A tryptophan on a strand, followed closely by a proline-rich loop, marks the binding site on this target, a DUF2487 domain-containing protein from Bacillales. Helices bearing both charged and nonpolar side chains complete the surface, and a 63-residue minibinder meets it with two helices of its own.

The target sequence is: MKYTVQDMTIFQQQKQFIDTAIVPLVQLDFSEQALLQSSMAASYLLSLTNYIEQQFKGRMVLLPPVCYTMMLRSPTLLQNIHEELENGGFRHIFYITTDVSWRTIDAEKAIIWLPPIPLESMDQNVRKSILEDQLKQILPTFLADWNTGQ

The starting binder is: MTRQELIEYLNEETARFNERLPLIKEAFKKSGGSPEYARETIKAFVKMFKEFQETMREMIRNA

Folding the sequences together gives this model.
């Protein structure tokens, strides 16, 4: 499910089944040395999270990305978003990012870090195959959290 | 998943990773980023795959 009126109307009726939130964390960096790397990482992450949503439409809501700069990267950035999602009834909240710094910033939240892959230079069939592979590699993390929260 | 299903899943994903890694390396060459960024990112990608393999081995041991 996506953050749209159509899908959120269904979400309100099916909260007991649609119990998982996916929050993309996108770093913006316009510095000369990092612009192409950060734009590639953002493009990859948005492609991956869209693919994940397509596989789990009956259980997941894909939220709009949280965009931040290096100065805003802190546990405080996520705290109010996390509380809003808990109050919204999500039992499982995953933050997905290509920014490795999150692994050390917040140990209490379910943060999935993945190195970015430059999909834009790849054929469409290869892109889909890589996204499928990445989902299969993170799938155990979803299953572990879902089994705990039964 | 059964123990045997977990073993097959791990083996299939390992084979796919080995197949995809050269394609990922080539895509980094085409992306126009620095060679250092590409090297560090590929190293992190390999490390994350090894962590996935260890997670799967743990699940197999406990299945």
């Amino acid at each position: 499910m996506k953050y749209t009126v159509q899908d959120m109307t269904i979400f309100q009726q099916q909260k007991q089944f649609i119990d998982t939130a996916i929050v993309p964390l996108v770093q913006l960096d316009f510095s000369e040395q990092a612009l192409l790397q950060s734009s590639m990482a953002a493009s990859y992450l948005l492609s991956l999270t869209n693919y994940i949503e397509q596989q789990f439409k009956g259980r997941m809501v894909l939220l709009p990305p949280v965009c931040y700069t290096m100065m805003l990267r802190s546990p405080t950035l996520l705290q109010n978003i996390h509380e809003e999602l808990e109050n919204g009834g999500f039992r499982h909240i995953f933050y997905i990012t290509t920014d490795v710094s999150w692994r050390t910033i917040d140990a209490e939240k379910a943060i999935i870090w993945l190195p970015p892959i430059p999909l834009e230079s790849m054929d469409q069939n290869v892109r889909k195959s890589i996204l499928e592979d990445q989902l299969k590699q993170i799938l155990p993390t979803f299953l572990a959290d879902w089994n705990t929260g039964q | 998943m059964t123990r045997q299903e977990l073993i097959e899943y791990l083996n299939e994903e390992t084979a796919r990773f080995n197949e995809r890694l050269p394609l990922i390396k080539e895509a980094f060459k085409k992306s126009g980023g620095s060679p250092e960024y590409a090297r560090e990112t590929i190293k992190a990608f390999v490390k994350m795959f090894k962590e996935f393999q260890e997670t799967m081995r743990e699940m197999i041991r406990n299945a």

Structures and binding changes are computed, not measured: each outcome reflects how a structure prediction model scores the interface. Every mutant is compared with the template, meaning the best design so far.

## L23I

What happens when leucine becomes its isomer in the binder's first helix? L23I leaves the score about level. Either side chain only grazes the target's M122 and V126, so moving the branch point probably matters little. A few contacts shift elsewhere, and the starting design remains the template.

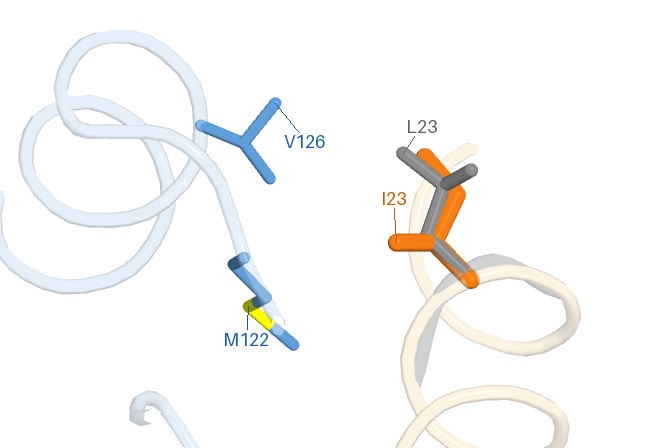
L23I is shown with the old side chain in gray, the new one in orange, and target residues M122 and V126 in blue. These views use one predicted model apiece and draw its polar contacts as dashes; some don't hold up in repeat predictions, and the text doesn't count them.

## F28V

Can a small, branched side chain replace an aromatic ring late in the first helix? F28V is expected to hurt. The binder's F28 rests against P118 in the target's loop. Valine may be too short to fill that space, but the mutant cannot be placed reliably, so its contacts offer no explanation.

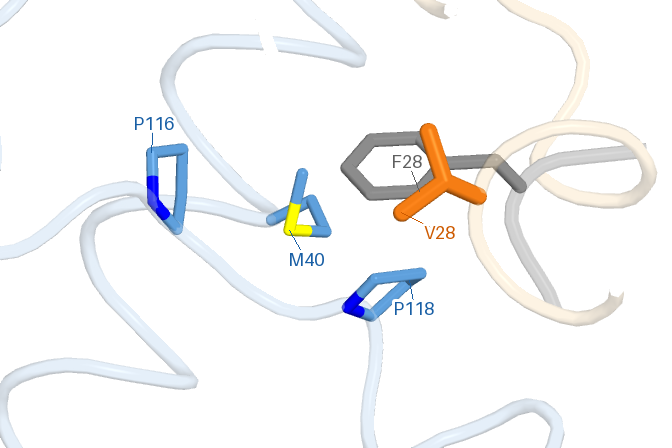
F28V is shown with target residues M40, P116 and P118.

## F28L

How does the somewhat longer leucine fare at the same position? F28L is also inferior by the score. Leucine still reaches the target's P118, while the binder's A27 shifts from target M122 to P118. Together, the two mutants suggest that a broad ring suits this loop better than a smaller aliphatic group, and phenylalanine stays.

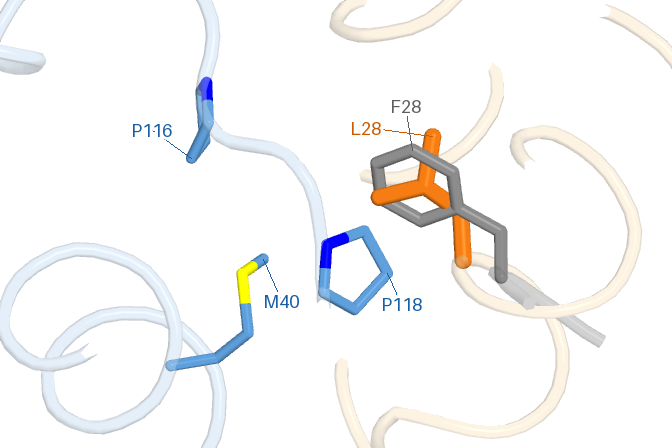
F28L appears beside the target's M40, P116 and P118.

## R20K

Does it matter which positive residue sits midway along the first helix? R20K is far superior by the score and becomes the template. Like arginine, lysine forms a hydrogen bond to the target's S129, a salt bridge with D133 and a nonpolar contact with I130. It also packs against S129. Its slimmer tip may fit this target helix more closely, although the visible change is modest for so large a gain.

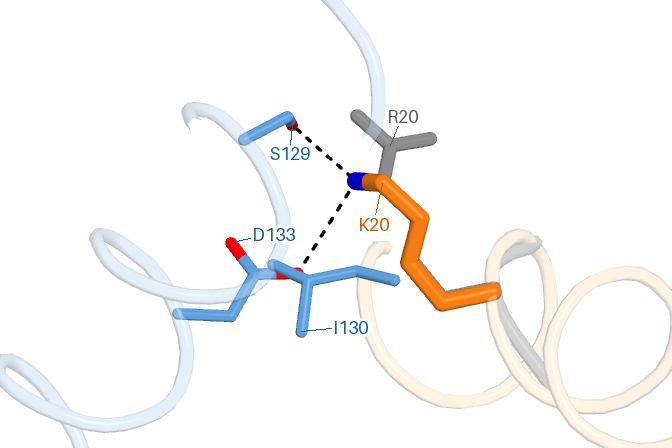
R20K is shown with target residues S129, I130 and D133.

## E12K

What does reversing a charge earlier in that helix do? E12K is expected to hurt badly and is dropped. The glutamate only brushes the target's K136, and the lysine finds no stable partner. The binder's Y9 loses its packing and backbone hydrogen bond with K136, while binder E13 trades packing on K136 for a salt bridge. A negative charge here may complement the target's lysine from a distance, though the direct contacts explain little.

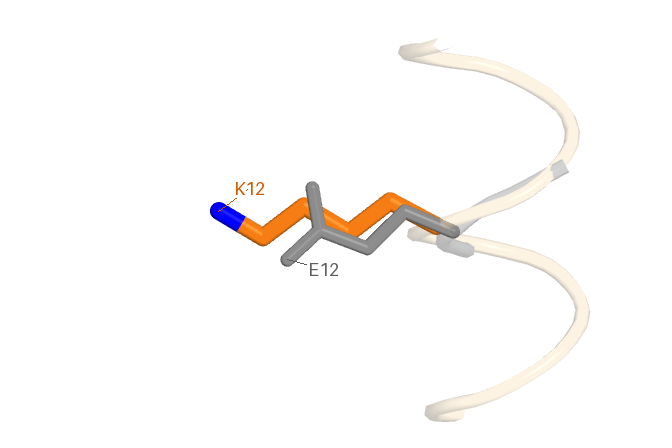
E12K is shown with the old binder laid onto the new pose and no target residue near enough to draw.

## A44W

How does the second helix respond when an alanine grows into a tryptophan? A44W is inferior by the score. The alanine's methyl group lies against the target's W113 and P115. Tryptophan keeps W113 and reaches target V100 and R103, but gives up P115. A small residue probably lets the helix sit snugly where strand meets loop, and the template keeps it.

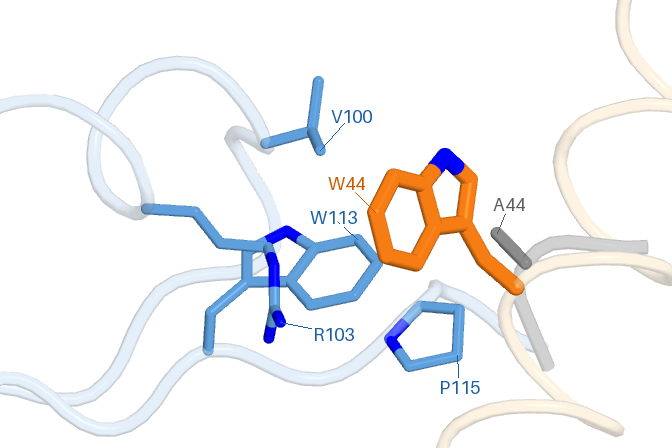
A44W appears with the target's V100, R103, W113 and P115.

## S31D

What about an acid in the loop between the binder's helices? S31D is expected to hurt, so serine stays. Serine makes only glancing contact with the target's P118, whereas aspartate hydrogen bonds to both the backbone and side chain of target S121. Those bonds may not repay the cost of drawing a charged group away from water.

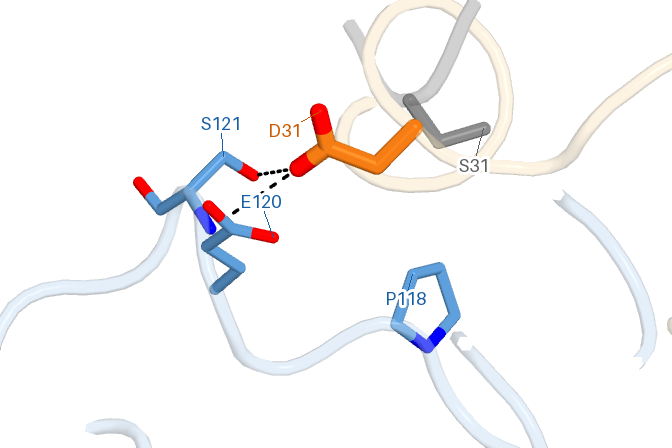
S31D is shown near target residues P118, E120 and S121.

## F52Y

Does adding a hydroxyl to a ring in the second helix make a difference? F52Y scores about the same and is not carried forward. Tyrosine preserves the packing on the target's Q137 and extends to K136, while the binder's Y9 and E13 exchange their contacts with K136 for different, polar ones. These gains and losses may simply cancel.

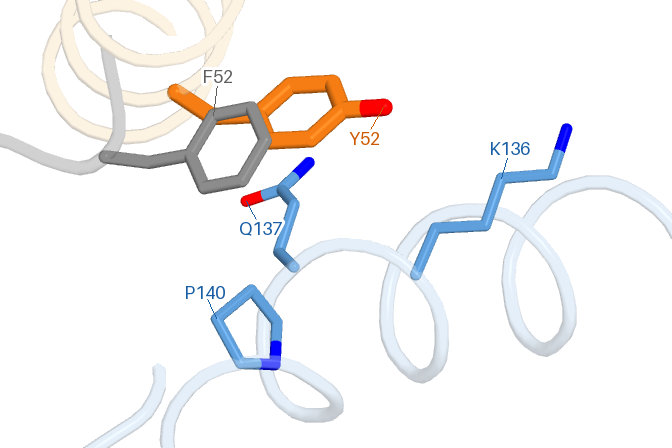
F52Y is drawn with the target's K136, Q137 and P140.

## R16K

Can lysine stand in for another arginine of the first helix? R16K is far inferior by the score. The binder's R16 forms salt bridges with the target's E132 and D133 and packs against D133. Lysine loses all of this yet remains near the positive charge of target K136. Arginine's longer reach and broad guanidinium group appear to suit this acidic patch, and it is retained.

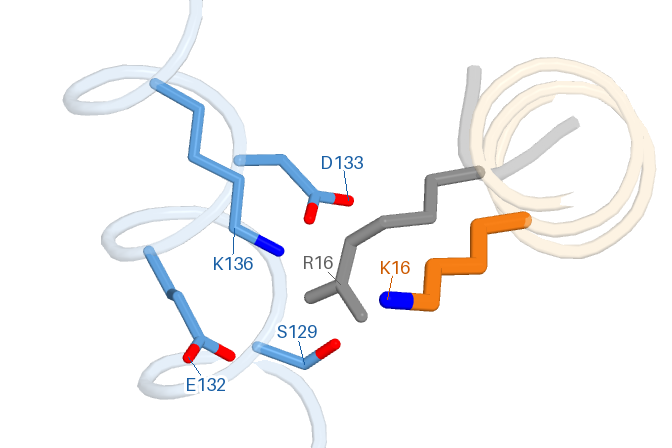
R16K is shown with target residues S129, E132, D133 and K136.

## M48N

What follows when a methionine in the second helix gives way to a shorter, polar residue? M48N is expected to help, and it joins R20K in the template. Both side chains lie against the target's W113 and P115, so the contacts do not explain the gain. One possibility is that an amide better suits a spot bordered by the target's polar Q134 and Q137.

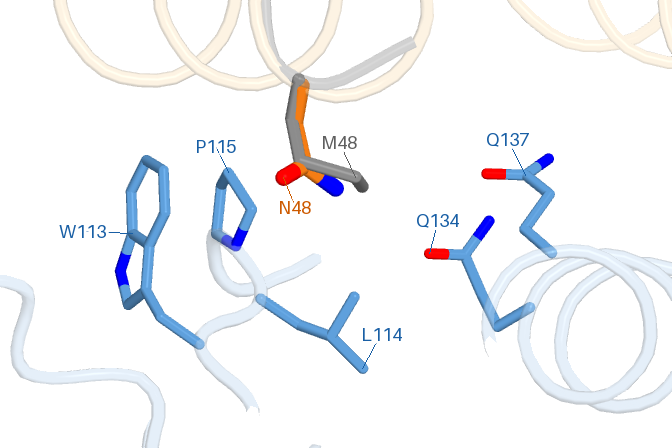
M48N appears among the target's W113, L114, P115, Q134 and Q137.

## R16K alongside N48

With asparagine now at binder position 48, how does lysine at position 16 fare? R16K is again expected to hurt severely. As before, the salt bridges to the target's E132 and D133 vanish, and the binder's Y9 loses its hold on target K136. The same result on two templates strengthens the case for keeping arginine.

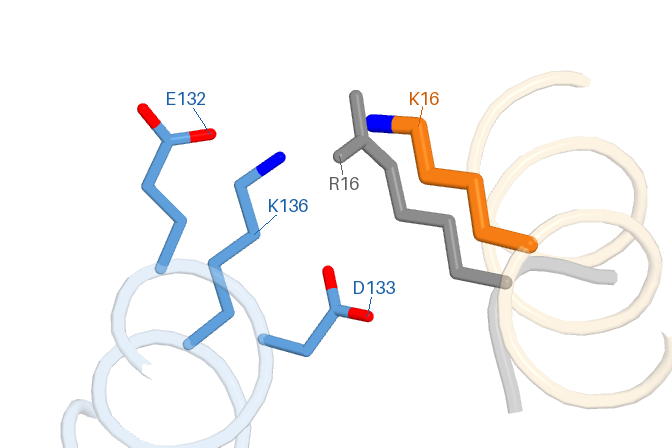
R16K is drawn beside target residues E132, D133 and K136.

## I24M

How does a longer, more flexible side chain compare with isoleucine in the first helix? By the score, I24M is inferior. In the template, isoleucine touches the target's I117, and methionine touches both I117 and I130. The extra reach may be outweighed by the cost of holding a flexible chain still, and isoleucine remains.

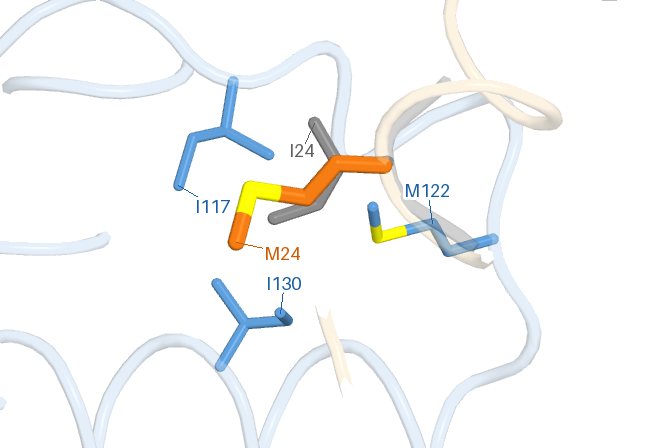
I24M is shown with the target's I117, M122 and I130.

## E13W

What if a glutamate in the first helix becomes a large aromatic residue? E13W is expected to hurt and is set aside. The binder's E13 leans on the target's K136 but lies close to the like charge of D133. Tryptophan removes that repulsion and packs against both, so its bulky ring presumably brings a greater penalty on this charged surface.

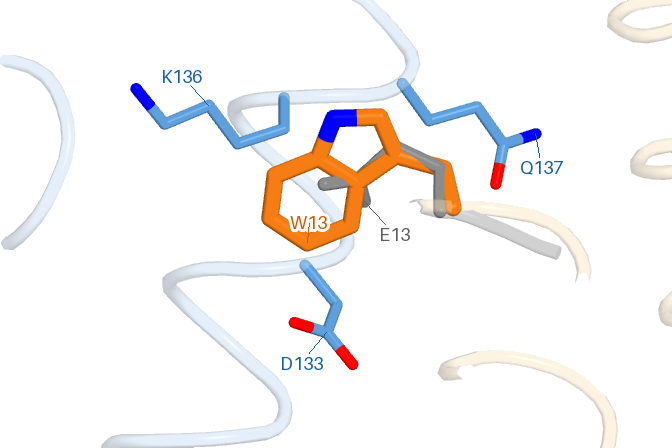
E13W appears with target residues D133, K136 and Q137.

## E13R

And if that glutamate becomes positive instead? E13R is superior by the score and enters the template. Arginine makes a salt bridge with the target's D133 and still packs against K136, despite their shared charge. Elsewhere, binder N48 gains hydrogen bonds to target Q137 and the W113 backbone, while binder R16 loses its bridge to target E132. Relieving the repulsion from D133 with a flexible side chain plausibly contributes to the gain.

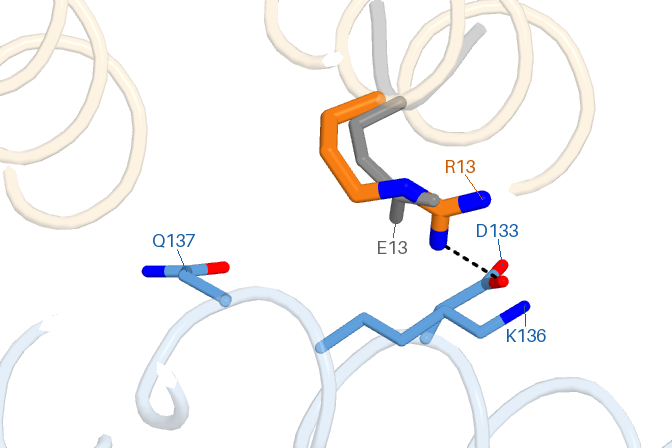
E13R is shown beside the target's D133, K136 and Q137.

## R13L

Does binder position 13 depend on that positive charge? R13L is about even with the template, which keeps arginine. Leucine gives up the salt bridge but packs against the target's D133, K136 and Q137, and binder R16 regains its bridge to target E132. A moderately sized neutral residue therefore seems to serve about as well.

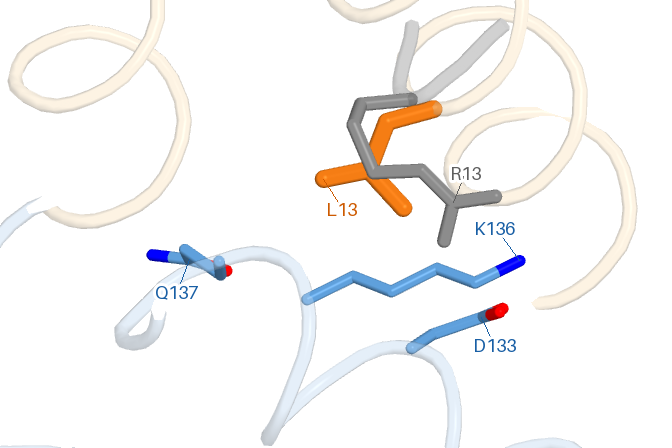
R13L is drawn with target residues D133, K136 and Q137.

## R13D

How does a short acid behave in the same place? R13D is far inferior by the score and is discarded. Aspartate pairs with the target's K136, but replaces arginine's attraction to target D133 with repulsion. The binder's Y9 also loses its packing and backbone bond with K136. Taken together, the variants suggest that this position disfavors both negative charge and a very bulky ring.

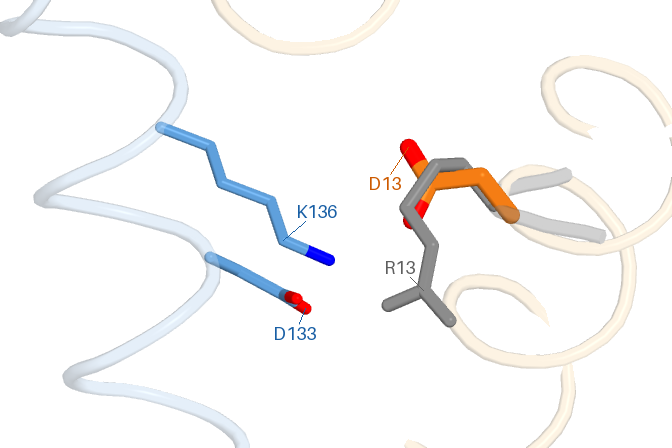
R13D is shown with the target's D133 and K136, with the old binder laid onto the new pose.

## Y37F

What does removing a tyrosine's hydroxyl do early in the second helix? Y37F is expected to make little difference, and tyrosine stays. Either ring lies against the target's Q37 and M40, which suggests that the ring does the work. The binder's F28 loses contact with target M40 at no evident cost.

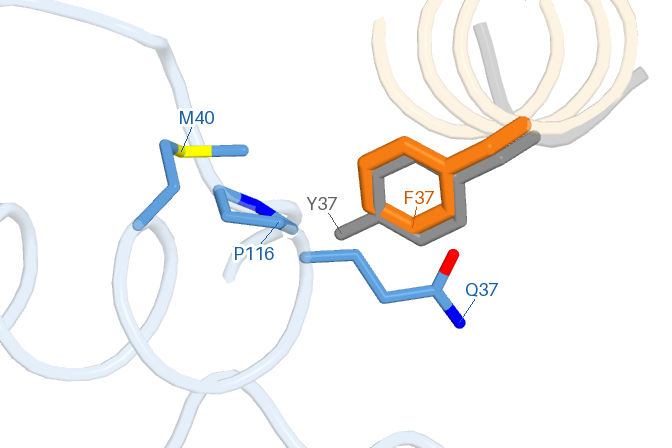
Y37F appears with target residues Q37, M40 and P116.

## What the target wants

The best design carries E13R, R20K and M48N, and it is far superior to the start by the score, with a confidently predicted interface.

Its sequence is: MTRQELIEYLNERTARFNEKLPLIKEAFKKSGGSPEYARETIKAFVKNFKEFQETMREMIRNA

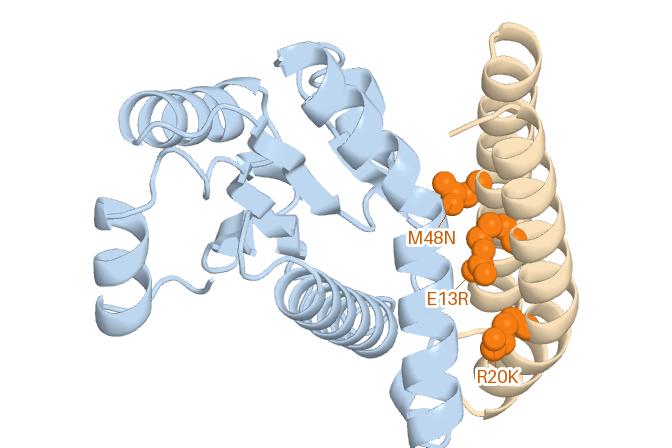
The whole final complex shows the target in pale blue and the binder in pale orange, with the side chains changed by E13R, R20K and M48N as orange spheres.

Along the target helix bearing S129, D133 and K136, the predictions favor particular basic residues: arginine at binder position 16 and lysine at 20. The same arginine-to-lysine substitution has opposite effects at these positions, so charge alone is a poor guide. Binder position 13 does best with arginine or leucine, and position 12 prefers glutamate to lysine. Nearby, the binder's Y9 bonds to the backbone of target K136 in the model.

Across the target's strand and proline-rich loop, the predictions favor a binder with isoleucine at 24, phenylalanine at 28, a small alanine at 44 and asparagine at 48, the last two facing target W113 and P115. Binder positions 37 and 52 accept either phenylalanine or tyrosine.

The binder changes to avoid, by these predictions, are an acid at 13 or 31, lysine at 12 or 16, tryptophan at 13 or 44, methionine at 24 and a smaller aliphatic residue at 28. Several of these add contacts and still score worse, so matching the local shape and charge appears to matter more than touching more of the target.